The target was a GST C-terminal domain-containing protein from the yeast Pichia membranifaciens. Its binding site spanned helices and loops, with a mix of aromatic side chains, lysines and small polar residues.

Target sequence: MALGTLYYYPNSPRSSWLLPLAKYLQLEIQAKSPTEAIEFPSLFMLKKAPAFISENGFKLTEMVAIALYFVQISGKKEFAGVTDEEKASQVKWLSFLNSDFLSSAYSVHTANSDEEKLKFLEKVKLNLAFVDEQLSRTKFLGGDSPLVSDMYAYKMLASMKAFGLPVENPANVERFYEAFKQHPLGELMDSK

The starting design was a 63-residue minibinder that met this site mainly through its first helix, with support from its second.

Starting sequence: DEKRIELLYENTYKEEEYFNLYLTLIIMIQKTEDEKIKKILEKMKEMAKEIVRELKKKIKELQ

Modelled complex:
Amino acid sequence: MALGTLYYYPNSPRSSWLLPLAKYLQLEIQAKSPTEAIEFPSLFMLKKAPAFISENGFKLTEMVAIALYFVQISGKKEFAGVTDEEKASQVKWLSFLNSDFLSSAYSVHTANSDEEKLKFLEKVKLNLAFVDEQLSRTKFLGGDSPLVSDMYAYKMLASMKAFGLPVENPANVERFYEAFKQHPLGELMDSK
Amino acid sequence: DEKRIELLYENTYKEEEYFNLYLTLIIMIQKTEDEKIKKILEKMKEMAKEIVRELKKKIKELQ
């Protein structure tokens, strides 16, 4: 019996990674695309995905909130951190990757000129450098082992490659990407 | 003003749909081996991008 329905776009890094997350957390979630779900615009005032509604009618929007809620209701609560500092860092990385980083990457695609495109690419480079600095000190964003933010970071990096962003990963980011790709979570993220 | 807000949400929804179509077309182009079909998909991708740009302008004007 499904816990609820996730509305998501299959090729959106912001929303599609939530399905492998739910699988890892052993949560039974129905998934629908907003474009194929007549009810979506009437259920969610802002009409944005990802969006979740539980079987009991609890509505939740915002990717970060949905991801953390999934961890919270699972048997794997430690996947969002154990200490207060670890939990705060997971919120920090999810928020950063979802806002400033994703926004700059998307803006490269819709830039109005080559000059504007280069300016957004410089922002992407700075955002990668920020992630690289953390990864110079730990193997994953979660420390020695991956936490929830590492799944989204991996999805973001994989999406940048898939969508052809002309940017090279810094050394620690590239090491993280290859390490995560070989991790069981990476295999889960890369599976259908 | 209520009409303006309604248009804002409607155009925001359209922008999200067209941007996700744009992303989908990028993936489809990578998976397509037929050069004739690939050229058609490339044209569709550029059209979707232009629609997103125009919707972003409309959204900004409505804010």

All structures and outcomes here were computed rather than measured, with each mutation's effect inferred from a predicted interface. Each design was compared with its parent, the best design up to that point.

For Y9I, the predicted binding outlook was positive. In the binder's first helix, tyrosine had rested against target M45 and L46, whereas isoleucine lay against target K47. The compact aliphatic side chain may have fitted better along the lysine's hydrocarbon stem. This design became the parent.

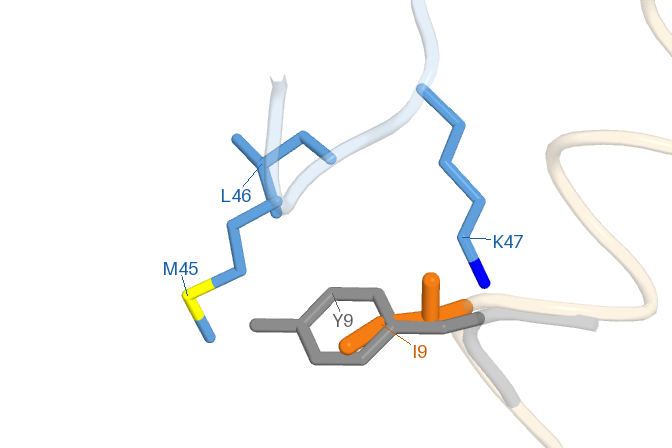
Y9I beside target M45, L46 and K47, with the old side chain in gray, the new one in orange and target residues in blue. Each close-up shows one of several predicted models, with close polar atoms joined by dashes; the text counts only contacts that most of the models share.

Computed binding for K3E was about the same as the parent's. Neither residue at this early first-helix position kept up a contact with the target, which probably explains why reversing the charge mattered so little. The mutation was not kept.

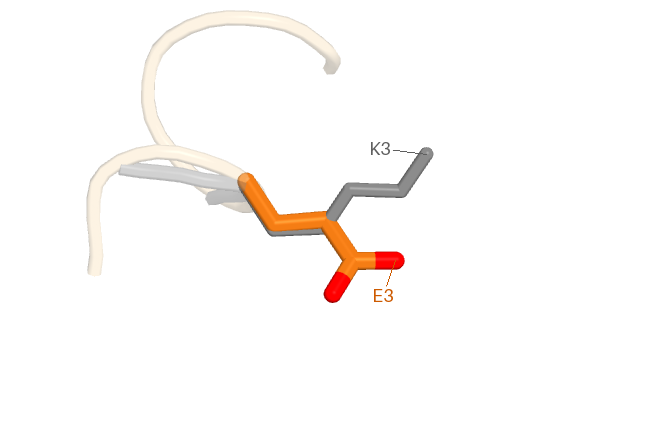
K3E, with no target residue near enough to be drawn.

With E10D, predicted target affinity was similar to the parent's. The first-helix glutamate had no lasting partner, while the shorter aspartate formed a salt bridge with target K47. Surface ion pairs often barely repay the cost of displacing water, which may have applied here. The parent was unchanged.

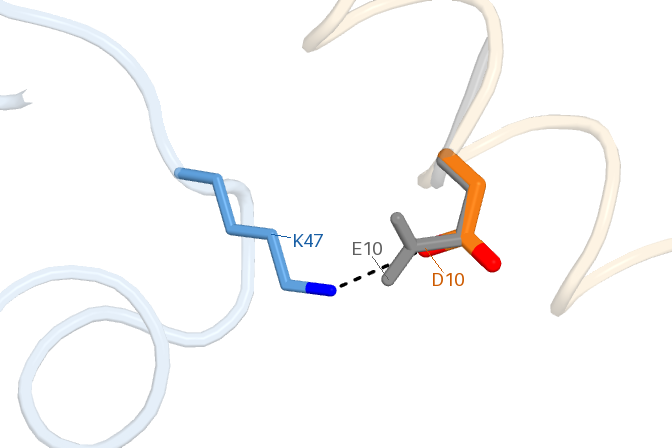
E10D beside target K47.

In silico, the affinity of I9F+E10H+F19Y+N20Q fell far below the parent's. Along the parent's first helix, I9 had touched target K47, F19 target Y106 and T110, and N20 target Y9, while E10 had no regular partner. The variant could not be placed reliably on the target. Added bulk at the contacting positions might have crowded the interface, but no single mutation could be blamed, and all were dropped.

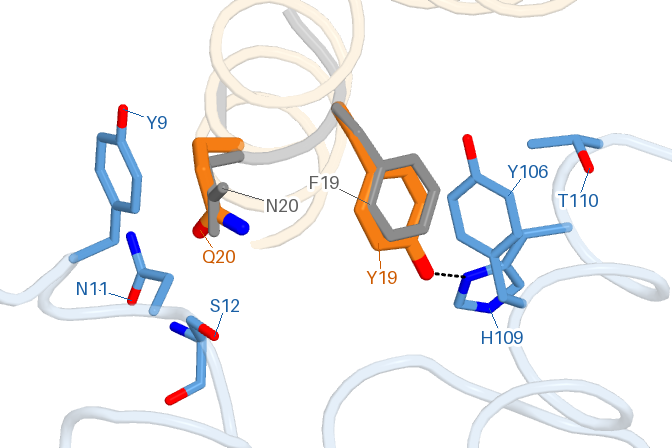
F19Y and N20Q among target Y9, N11, S12, Y106, H109 and T110.

Modelled binding strength for E16G+F19L seemed far lower than for the parent. Binder E16 had lain against target Y9 and K48 and hydrogen-bonded to the backbone of target A49, while binder F19 covered target Y106 and T110. No dependable bound structure emerged. Glycine removes the side chain and tends to loosen a helix, and leucine lacks a flat aromatic face, so either could have contributed. Neither was retained.

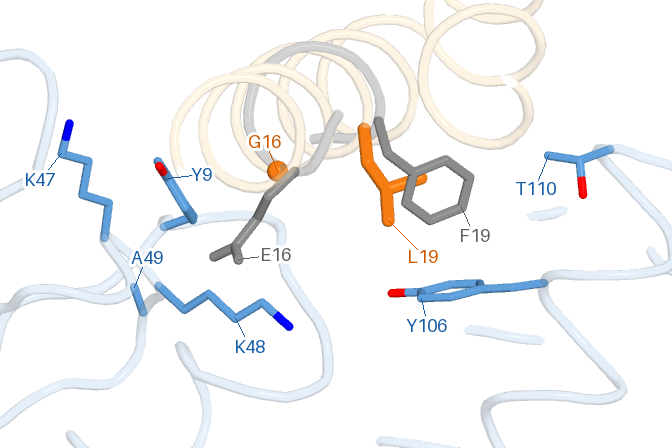
E16G+F19L with target Y9, K48, A49, Y106 and T110.

With N20E+K57R, predicted binding deteriorated sharply. Binder N20 had sat against target Y9, whereas K57, in the second helix, had no persistent contact. The variant's position on the target was uncertain. A new charge within the interface seemed the likelier cause, though this design did not separate the mutations. The parent stayed.

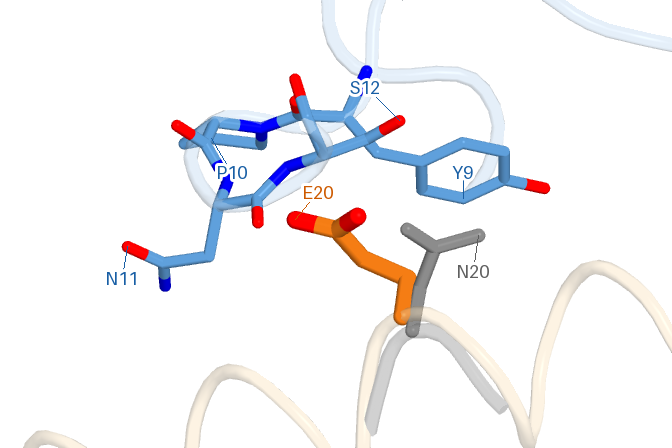
N20E laid onto the parent's pose, near target Y9, P10, N11 and S12.

The predicted binding outlook for Y13F+E16D was negative. Without its hydroxyl, binder residue 13 still met target F40 and K47 but no longer P41. The shorter D16 stayed against target Y9 but lost target K48 and the hydrogen bond to A49. New contacts from binder I9 to target M45 and binder T12 to target K48 apparently did not compensate, and the pair was set aside.

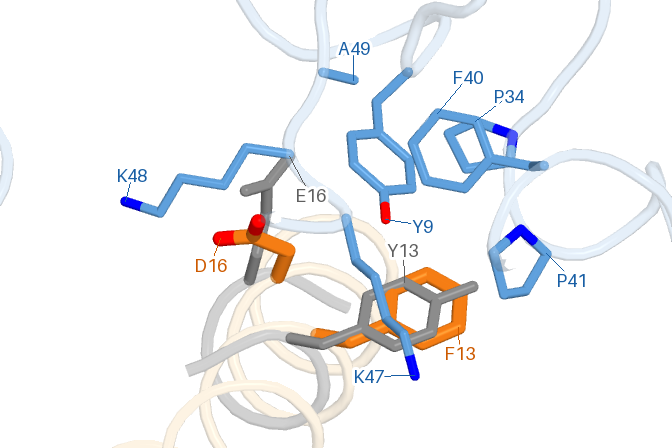
Y13F+E16D with target Y9, F40, P41, K47, K48 and A49.

E16D alone was computed to bind more weakly than the parent. Aspartate formed a salt bridge with target K48, but gave up glutamate's packing against target Y9 and K48 and its bond to the A49 backbone. In this parent, the longer reach seemed worth more than the ion pair, and E16 remained.

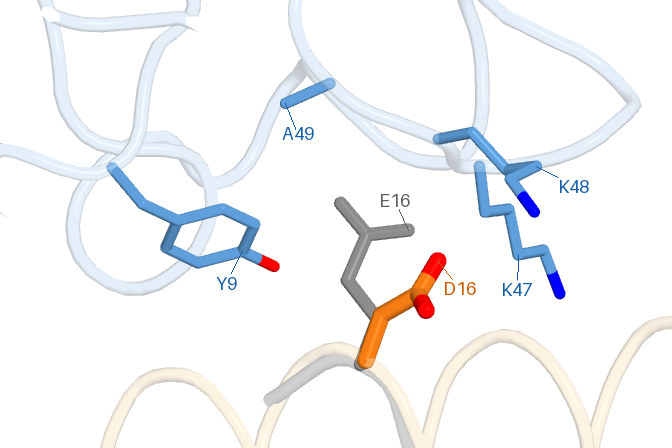
E16D beside target Y9, K47, K48 and A49.

For E16R+I27T, predicted target affinity was far lower than the parent's. No trustworthy pose showed what replaced the contacts of binder E16, or that of binder I27 with target F163. Arginine may have been repelled by target K47 and K48, and threonine would offer the phenylalanine less nonpolar surface. Both were discarded, their separate effects unresolved.

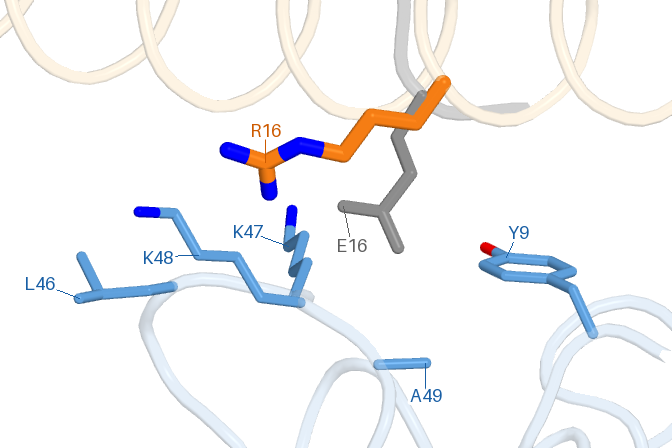
E16R near target Y9, L46, K47, K48 and A49.

In silico, the affinity of L23I+T24N declined steeply. In the parent's first helix, L23 had leaned on target F163 and T24 had hydrogen-bonded to target N11. The variant had no well-defined binding position. Isoleucine branches closer to the backbone and asparagine places its polar atoms farther out, so either might have disturbed a close fit. Neither was carried forward.

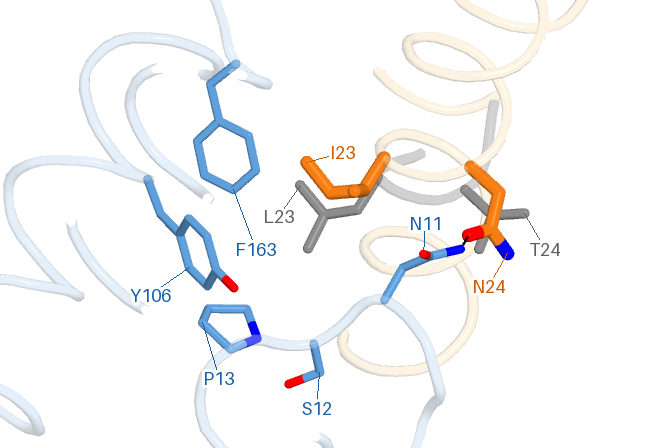
L23I+T24N with target N11, S12, P13, Y106 and F163.

Modelled binding strength for D1S+E16D+K56G+K58E seemed lower than for the parent. Binder D1, at the chain's start, and K58, in the second helix, had no stable contacts, but K56 had rested on target T110. The variant's contacts could not be read with confidence. E16D had already been unfavorable alone, and glycine would remove the side chain that met T110, but their shares were unknown. The set was not adopted.

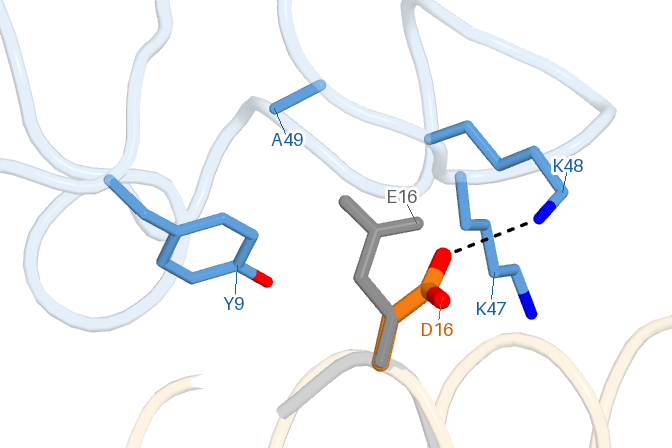
E16D with target Y9, K47, K48 and A49.

With K57R alone, predicted binding held steady. Lysine had made no consistent contact, and arginine only grazed target N112, apparently too lightly to matter. The parent still carried only Y9I.

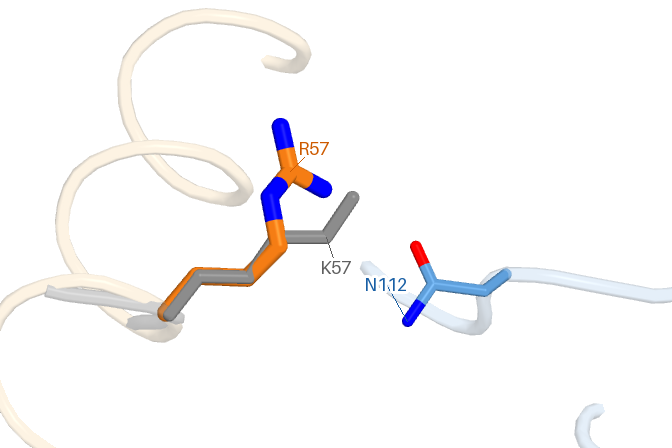
K57R beside target N112.

For N20E alone, the predicted binding outlook was strongly negative. Asparagine had packed against target Y9, and with glutamate the binder could not be positioned confidently. This mutation was thus enough to account for the earlier N20E+K57R result. Perhaps this parent could not accommodate a longer, charged side chain there. It was not kept.

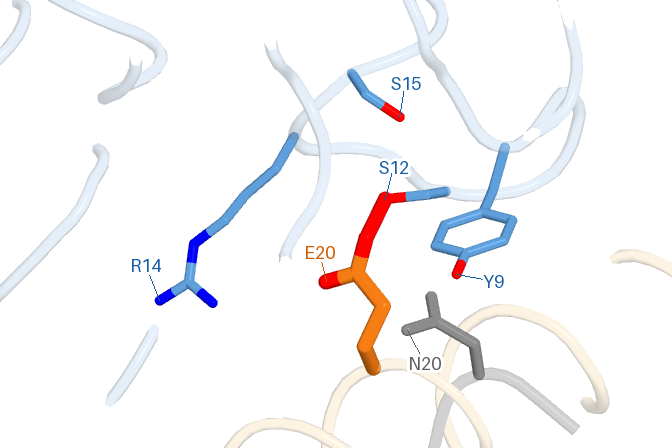
N20E near target Y9, S12, R14 and S15.

E16D+E17I+I27L+K49Q was computed to bind more tightly than the parent. Binder D16 lost the bond to target A49, but this time retained packing against target Y9 and K48 while adding the K48 salt bridge. I17 met target T35 as glutamate had, now without a charge, and L27 reached target N11 as well as F163. In the second helix, Q49 hydrogen-bonded to the backbone of target H109, which lysine had only brushed.

Elsewhere, binder T12 gained contact with target K48, binder E15 hydrogen-bonded to target Y106 and binder F19 reached target H109, while binder Y13 lost target P41. The accompanying mutations apparently offset or removed the cost of E16D, though none could be credited individually. This design became the parent.

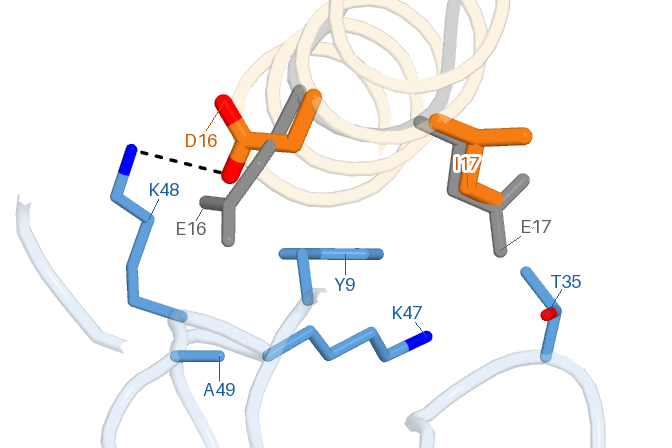
E16D and E17I with target Y9, T35, K47, K48 and A49.

On this parent, N20E+K57R gave higher predicted target affinity. Binder E20 kept asparagine's contact with target Y9, added packing and a hydrogen bond to target N11, and bonded to the backbone of N11 and S12. Binder R57 hydrogen-bonded to target N112, where lysine had found no partner. Binder V52 also gained contact with target T110, while D16 lost its packing against target K48 but kept the salt bridge.

Backbone NH groups in a loop are good partners for a carboxylate, yet the same pair of mutations had been very unfavorable before. Possibly, shortening the acid at binder position 16 and removing the one at 17 eased repulsion and let E20 settle into the loop. Neither that explanation nor each mutation's share was tested separately. Both mutations were kept.

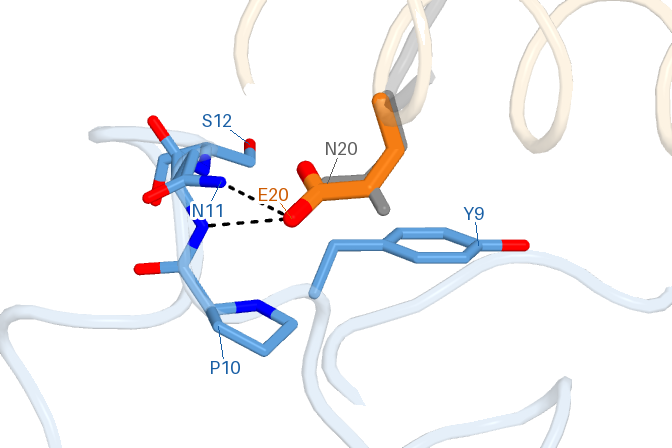
N20E beside target Y9, P10, N11 and S12.

The best design overall was Y9I+E16D+E17I+N20E+I27L+K49Q+K57R. It had a confidently modelled interface and was predicted to bind far better than the start.

Final sequence: DEKRIELLIENTYKEDIYFELYLTLILMIQKTEDEKIKKILEKMKEMAQEIVRELKRKIKELQ

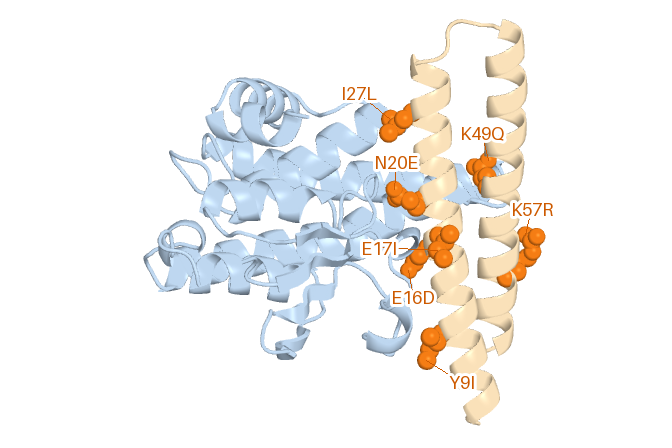
The final complex, with the target in pale blue, the binder in pale orange and side chains that differ from the start as orange spheres.

The predictions favored a first helix with nonpolar side chains at both ends of its binding face. At one end, binder I9, Y13 and I17 covered target L46, K47, F40 and T35. At the other, binder L23, I26 and L27 gathered around target F163. Between them, the binder's aromatic F19 and Y22 met the target helix bearing Y106, H109 and T110. The preferred polar contacts were an acid at binder position 16 facing target K48, and binder E20 and T24 bonding to the loop around target N11. From the second helix, the long polar side chains of Q49, R53, K56 and R57 bonded along target H109 to N112.

The predictions disfavored designs with glycine or arginine at binder position 16, substitutions at 19, threonine at 27 or L23I+T24N, although all were seen only in combinations. Single changes at peripheral positions made little difference. D16 and E20 were each unfavorable alone and appeared in improved designs only alongside I17, L27 and Q49, so the predictions favored keeping these residues together.